Researcher: Which surface of the target, the universal stress protein UspE from Actinomycetota, does this 70-residue minibinder cover? These are the starting sequences.

Target: MPTTLVLGYDGSDDGKRALAHTVDLAGHLDDGEVFVVSAYEFSIGYVPMGMTDSPLMITAEYDQHIDLVRAACEAQVADAVGQLTAAGVPAAGEAREGPAVDVLLAAAREKDAAAIVVGSHGQSVVTAAFLGSTALKLLHHSEIPVLVVPRRRA

Binder: SEAAEELARLIREAAARVNAGNPDPDSRIEVIERDGRGPASLMAFINDPERFDEFKRALLDLLIERAKNR

The two are predicted to dock like this:
């Protein structure tokens, strides 16, 4: 019976540390495998002010920006899956649109995951905070174990 | 799931092993659990990655030990 870990991955230094620890953990599980998730979301706030006065023109530029961000997240997923498979760990993954906590919880349910692994912070880091918002929300809402990989000290 | 419950149990045991060997209350591993009976856990030493390394070693040792006893 496979044991699936869900790895939340955003390509940050914290995410890369979480990936490295996930390789070790999955390698010690009975039929361990990893599902990598990279979440992306948009708001109209990503369209620079004054780029266009027309809502129709905003739509075209918005679609191009979404495509670029999606492609970046897909590349992040492919890179993480490549590292896992190179280490002998069966892996797959997806880039998914939505808030990171919602995307990770949904993936964990879909895969019947044994645990979720994330870094303590992500790309939007407040250095004074104990944990990033995604990690905090996972700890409050997950019905399965969440492993939060800490930062290395400088 | 059964795998999630088993992993949660091993996580608690690994945390207990590290905490038993560490008298410093500021370095103890906290396992966060939801109200109710669902499996949930966390261990993060945001300011002490050495304790996380100890925890991971303990967890891996437990996983290896479980595989030998199957």
């Amino acid at each position: 019976m496979p044991t699936t870990l869900v790895l939340g991955y955003d390509g940050s230094d914290d995410g890369k540390r979480a990936l490295a620890h996930t390789v070790d953990l999955a390698g010690h599980l009975d039929d361990g495998e990893v599902f990598v998730v990279s979440a992306y979301e948009f708001s109209i706030g990503y369209v620079p002010m004054g780029m266009t006065d027309s809502p129709l023109m905003i739509t075209a530029e918005y679609d191009q920006h979404i495509d670029l961000v999606r492609a970046a997240c897909e590349a992040q997923v492919a890179d993480a899956v490549g590292q896992l498979t190179a280490a002998g760990v069966p892996a797959a993954g997806e880039a998914r649109e939505g808030p990171a906590v919602d995307v990770l919880l949904a993936a964990a349910r879909e895969k019947d995951a044994a645990a979720i692994v994330v870094g303590s912070h992500g790309q939007s880091v407040v250095t004074a905070a104990f944990l990033g918002s995604t990690a905090l929300k996972l700890l409050h809402h997950s019905e399965i174990p969440v492993l939060v990989v800490p930062r290395r000290r400088a | 799931s059964e795998a999630a419950e088993e992993l949660a149990r091993l996580i608690r045991e690994a945390a207990a092993r590290v905490n038993a060997g560490n008298p410093d209350p500021d370095s103890r591993i906290e396992v966060i659990e939801r109200d109710g009976r669902g499996p949930a856990s966390l261990m993060a030493f945001i300011n002490d990655p050495e304790r996380f390394d100890e925890f991971k070693r303990a967890l891996l040792d437990l996983l290896i030990e479980r595989a030998k006893n199957r």

Modeller: It covers a largely hydrophobic strand, V146 to V149, its flanking loops and nearby helices, one of which carries H21, D24, L25 and H28. The binder presents two helices and its second strand. Every structure and every change in binding here is computed, not measured.

Researcher: Does the binder bind better with S41D and R70N?

Modeller: No, it is predicted to bind far worse. Binder loop residue S41 grazes the target's L139, P145 and V146, while R70 forms a salt bridge with target D30. The mutant has no reliable pose. A charge beside nonpolar residues or the loss of that bridge could be responsible.

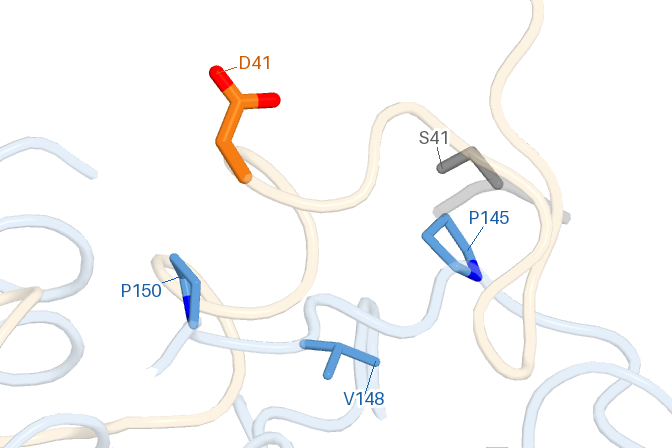
S41D near target P145, V148 and P150, laid onto the earlier pose, with the old side chain gray, the new orange and the target blue. Throughout, dashed lines are the polar contacts of just the one model drawn; the discussion ignores those that don't recur across predictions.

Researcher: Do A44F and L59R sacrifice binding strength?

Modeller: Yes, much of it is predicted to go. A44, on the binder's second strand, brushes target F130 and V148, and L59, on its second helix, brushes target L25. No dependable pose emerges. The ring may be too bulky, or arginine unwelcome beside leucine.

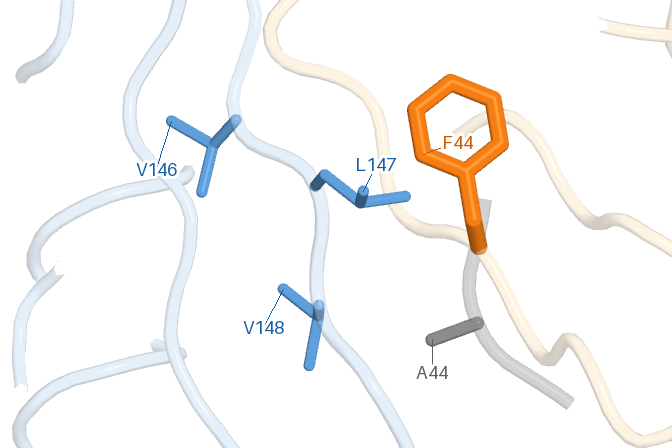
A44F with target V146, L147 and V148.

Researcher: Is the mutant with P49L and I64L a stronger binder than the best design so far?

Modeller: No, it is modelled as weaker. In the binder's second helix, P49 rests against target R153 and I64 against target H28. Both replacements stay nonpolar, and with the mutant's placement uncertain, the contacts cannot explain the decline.

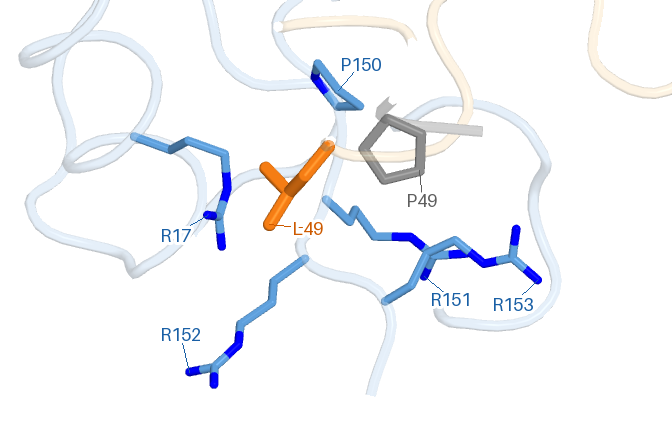
P49L with target R17 and P150 to R153.

Researcher: What is the expected effect of A44V?

Modeller: It is expected to enhance binding, and is carried forward. Where alanine only skims the target, valine lies against target L147 and forms backbone hydrogen bonds with V146 and V148. Its branched side chain favors strand geometry, which probably helps the two strands pair. Binder R34 gives up its salt bridge with target E143, but R34 and R37 gain hydrogen bonds to the backbone of target L139 and H140, respectively.

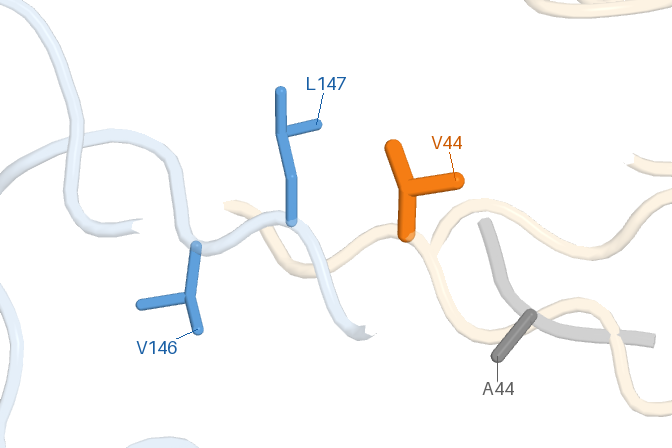
A44V with target V146 and L147, the old binder laid onto the new pose.

Researcher: How should the mutant with I11A and R34K rank against the best design so far?

Modeller: Far below it in predicted binding. I11, in the binder's first helix, leans on target P145, whereas alanine makes no lasting contact. In the binder's loop, R34 hydrogen-bonds to the backbone of target L138 to H140. Lysine shifts to H140 through S142, and binder R37 loses its bond. Either lost packing or the rearranged bonds could matter.

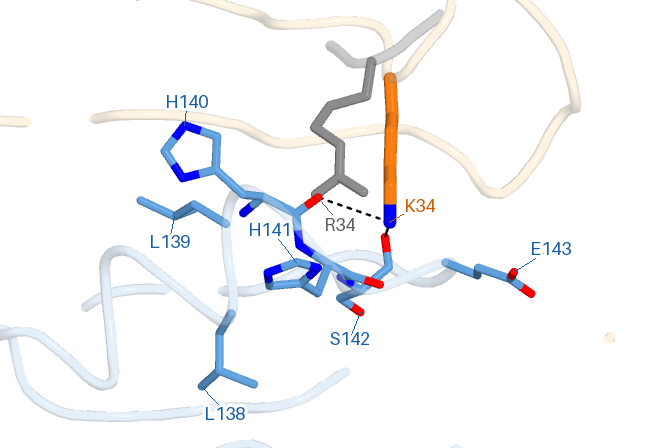
R34K with target L138 to E143.

Researcher: Does the binder bind better with A8F and R37S?

Modeller: No, the prediction is far worse, without a settled pose. Binder A8 sits lightly against target P145, perhaps leaving no room for a ring. Binder R37 reaches the backbone of target H140, a distance serine may not span.

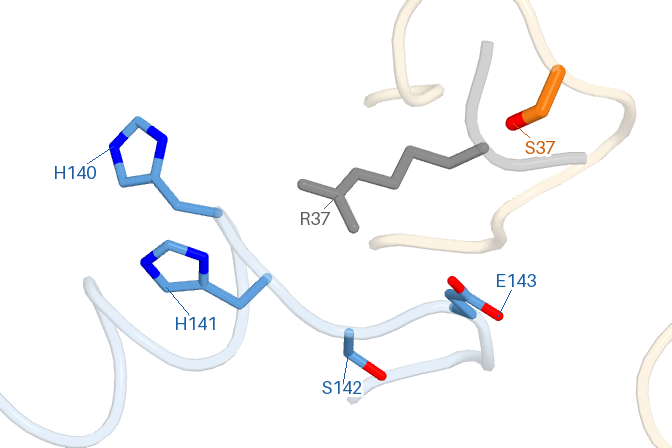
R37S with target H140 to E143.

Researcher: Does S1T sacrifice binding strength?

Modeller: Yes, predicted strength falls. The binder's first residue goes from grazing target D112 and A113 to resting on D112, while binder R34 loses its bond to the backbone of target L139. Why one added methyl group should cost binding is unclear.

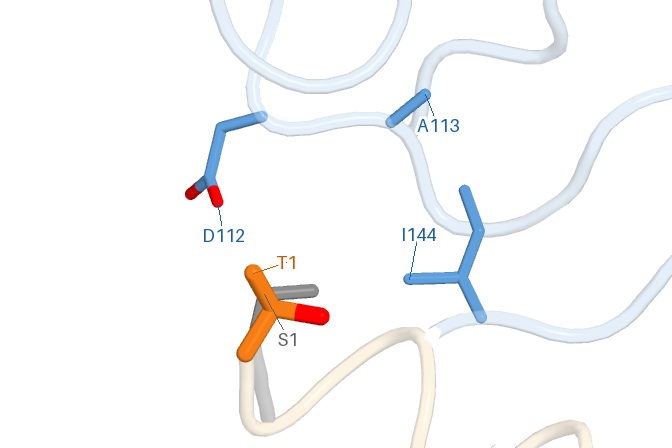
S1T with target D112, A113 and I144.

Researcher: Is the L42F mutant a stronger binder than the best design so far?

Modeller: No, it is predicted to be weaker. This binder strand position keeps its packing against target P145 and its backbone bond with V146. However, binder V44 loses its contact with target L147 and its bond with V148, and binder M43 leaves target L138. The larger ring seems to disturb the strand pairing beside it.

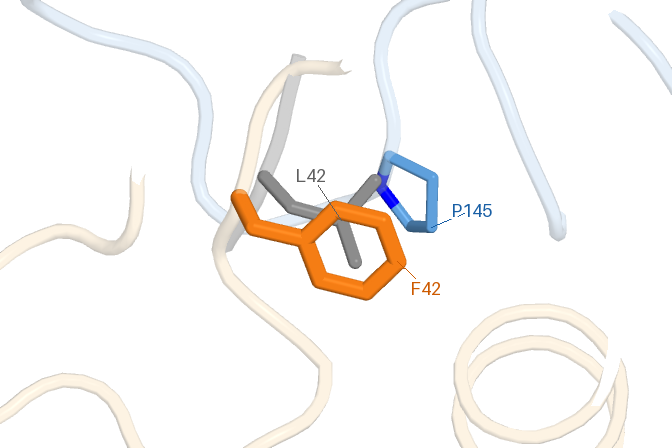
L42F with target P145.

Researcher: What is the expected effect of L60A?

Modeller: It is expected to diminish binding sharply. From the binder's second helix, L60 lies across target D24, L25 and H28, and with alanine the complex has no trustworthy pose. This single mutation suggests that the helices need a substantial nonpolar side chain between them here.

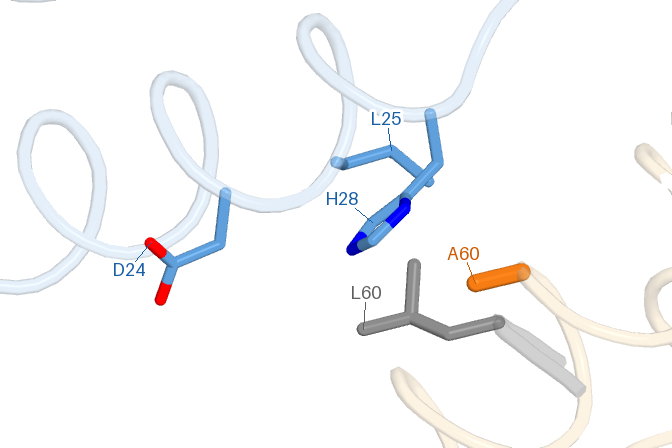
L60A with target D24, L25 and H28.

Researcher: Where should the mutant with A4F and R34K rank?

Modeller: Far below the best design so far, by prediction, with its placement unresolved. Binder A4 nestles against target A114 and I144, where phenylalanine may crowd. Lysine has fewer hydrogen-bond donors than R34 offers the target backbone at L138 to H140. Both R34K mutants fare badly, but each carries another mutation.

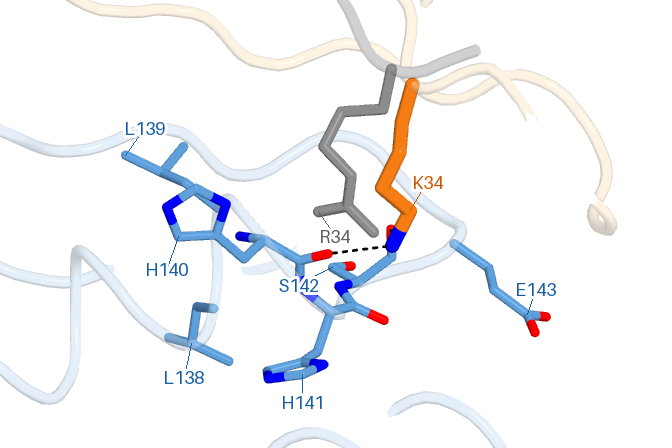
R34K with target L138 to E143.

Researcher: Does the binder bind better with V44I and L63M?

Modeller: No, modelled binding is far worse. Methionine keeps binder L63's contacts with target H28 and L29. Isoleucine, though, loses V44's backbone bonds and only brushes target V146 to V148. That points toward a tight size limit at binder position 44, consistent with the earlier phenylalanine mutant, although neither larger residue appears alone.

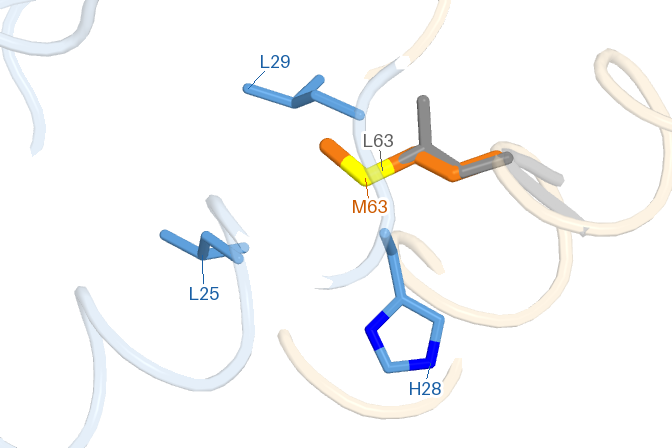
L63M with target L25, H28 and L29.

Researcher: Do K56F and L60I sacrifice binding strength?

Modeller: No, predicted strength improves, and both are kept. Binder K56 has a hydrogen bond to target H21 and a salt bridge with D24. Phenylalanine gives these up and lies against H21, D24 and L25, while I60 retains leucine's partners. Binder D53 also gains a salt bridge with target R17. Nonpolar coverage may suit this helix, but the two mutations share the credit.

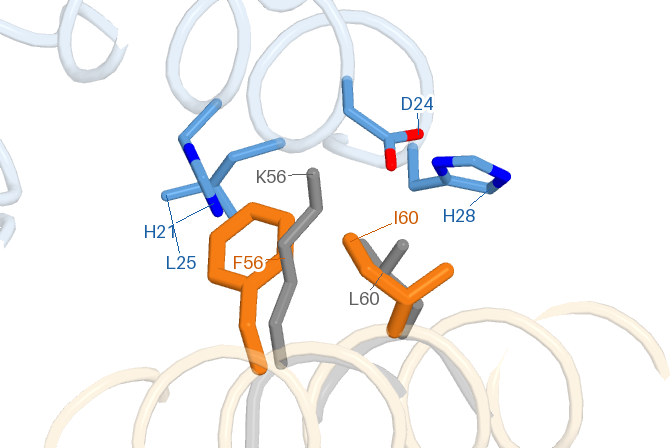
K56F and L60I with target H21, D24, L25 and H28.

Researcher: Is the mutant with D53I and F56H stronger than the best design so far?

Modeller: No, its computed binding is weaker. Isoleucine loses binder D53's salt bridge with target R17 and hydrogen bond to H21, and finds no stable partner. Histidine hydrogen-bonds to target H21 and D24 but leaves L25. Those new bonds apparently do not make up for the losses.

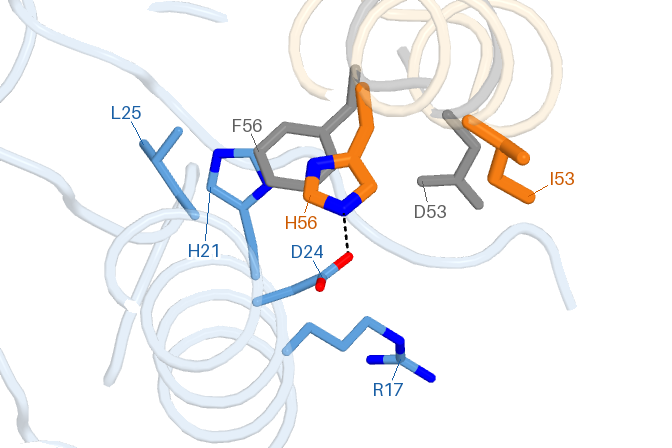
F56H and D53I with target R17, H21, D24 and L25.

Researcher: What is the expected effect of M43R with F56M?

Modeller: They are expected to diminish binding. M43, on the binder's strand, fills a hydrophobic patch of target A135, L138, L139, V146 and V148. Arginine bonds to the L139 backbone but packs against only L139 and V146. M56 keeps target H21 and L25 and loses D24. A charge in the hydrophobic patch is a plausible cause, though not an isolated one.

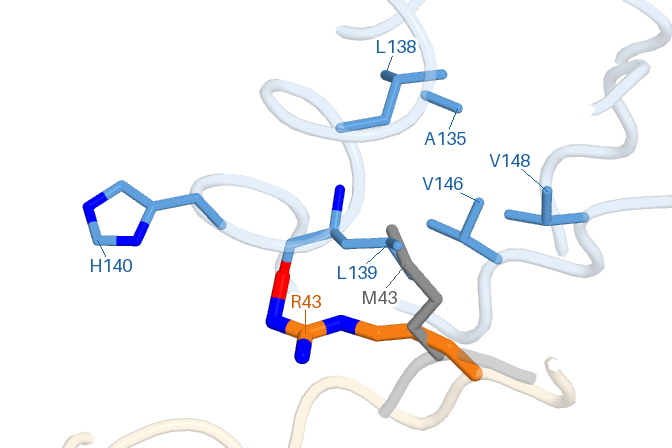
M43R with target A135, L138, L139, H140, V146 and V148.

Researcher: How should the mutant with F56A and I60D rank?

Modeller: Far below the best design so far in predicted binding. Both binder positions cover target D24 and L25 beforehand. Alanine holds no steady contact, aspartate keeps only target H28, and binder I64 slips off H28. The helix probably suffers from lost packing, and perhaps from an acid near target D24.

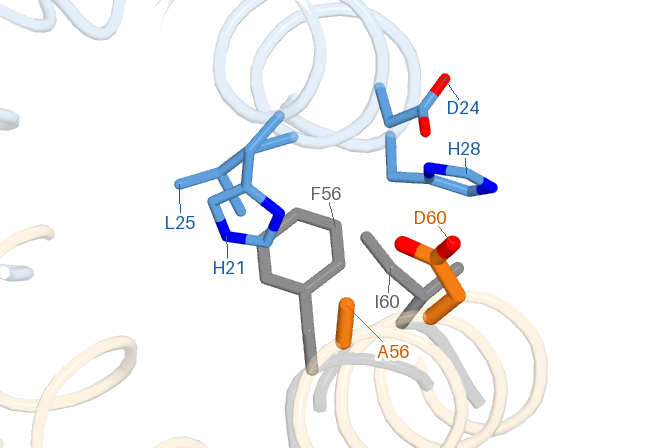
I60D and F56A with target H21, D24, L25 and H28.

Researcher: Does the binder bind better with S41A and F56V?

Modeller: Yes, better in the prediction, and both stay. Alanine gives up binder S41's hydrogen bond to the target's S142 backbone but still touches E143. Valine retains target H21 and L25 and releases D24. Binder F52 and F55 gain contacts with target V148 and L147, respectively, so the helix may settle more snugly. Position 56 evidently need not be aromatic, although neither mutation's share is known.

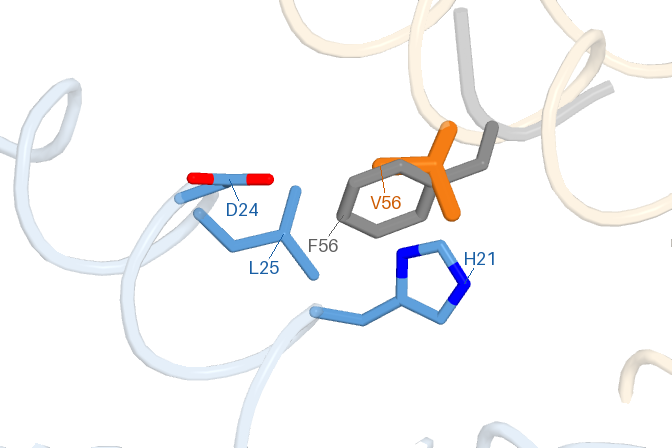
F56V with target H21, D24 and L25.

Researcher: Do A40P and L59M sacrifice binding strength?

Modeller: Yes, strength is predicted to drop. Binder loop position 40 grazes target I144 and P145 either way, and methionine keeps L59's contact with target L25. Elsewhere, binder R37 loses its bond to target H140, A41 leaves target E143, and R66 loses its salt bridge with target D30. Proline's rigidity might reshape the loop, but methionine could also contribute.

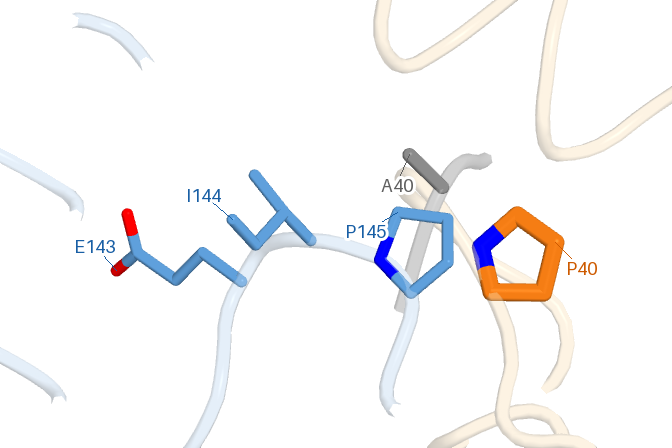
A40P with target E143, I144 and P145.

Researcher: Is the mutant with M43L and I46T stronger than the best design so far?

Modeller: Yes, it is predicted to be stronger, and both are retained. Leucine keeps binder M43's contacts with target A135, L139, V146 and V148, trading L138 for L131. Binder loop position 46 only skims target P150 before and after. Binder F45 moves from target F130 to A128. Leucine may fit the patch better, though threonine's contribution cannot be separated.

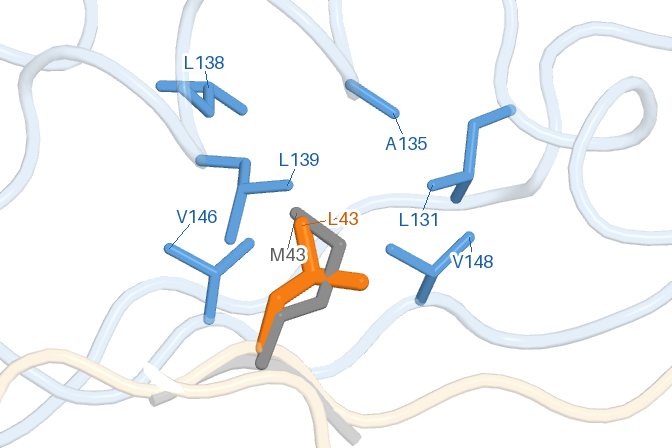
M43L with target L131, A135, L138, L139, V146 and V148.

Researcher: Which design is best overall?

Modeller: That mutant, which differs from the start by S41A, M43L, A44V, I46T, K56V and L60I. Its modelled interface is confident, and its predicted binding is far better than the starting design's.

Final binder: SEAAEELARLIREAAARVNAGNPDPDSRIEVIERDGRGPAALLVFTNDPERFDEFVRALIDLLIERAKNR

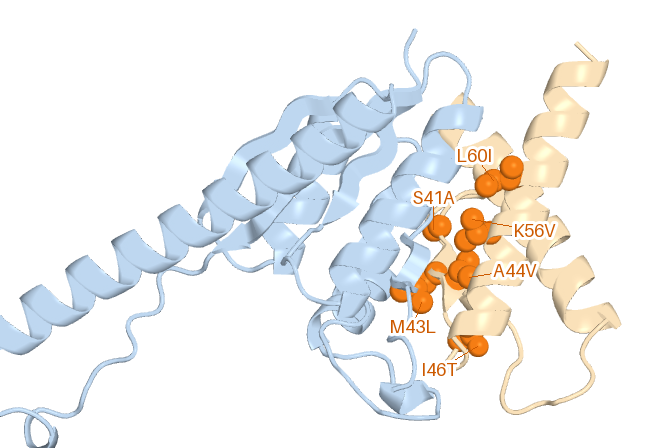
The whole final complex, with the target pale blue, the binder pale orange and side chains that differ from the start as orange spheres.

Researcher: What does this target want from a binder?

Modeller: The predictions favor a binder strand paired with target V146 to V148, with leucine at 42, a nonpolar side chain such as leucine at 43 reaching toward target L131, A135 and L139, and valine at 44. They also favor a nonpolar helix face, with binder F52, V56, L59, I60, L63 and I64 covering target H21, L25, H28 and L29, and I11 on the other helix meeting target P145.

Around that core, the favored designs keep binder R34 and R37 at the target's H140 backbone, D53 paired with target R17, and R66 with target D30. The clearest things to avoid are phenylalanine at binder position 42, alanine at 60 and, for unclear reasons, threonine at 1. On the weaker evidence of paired mutations, the predictions also disfavor more bulk at 4, 8 or 44, alanine at 11 or 56, and charges at 41, 43, 59 or 60.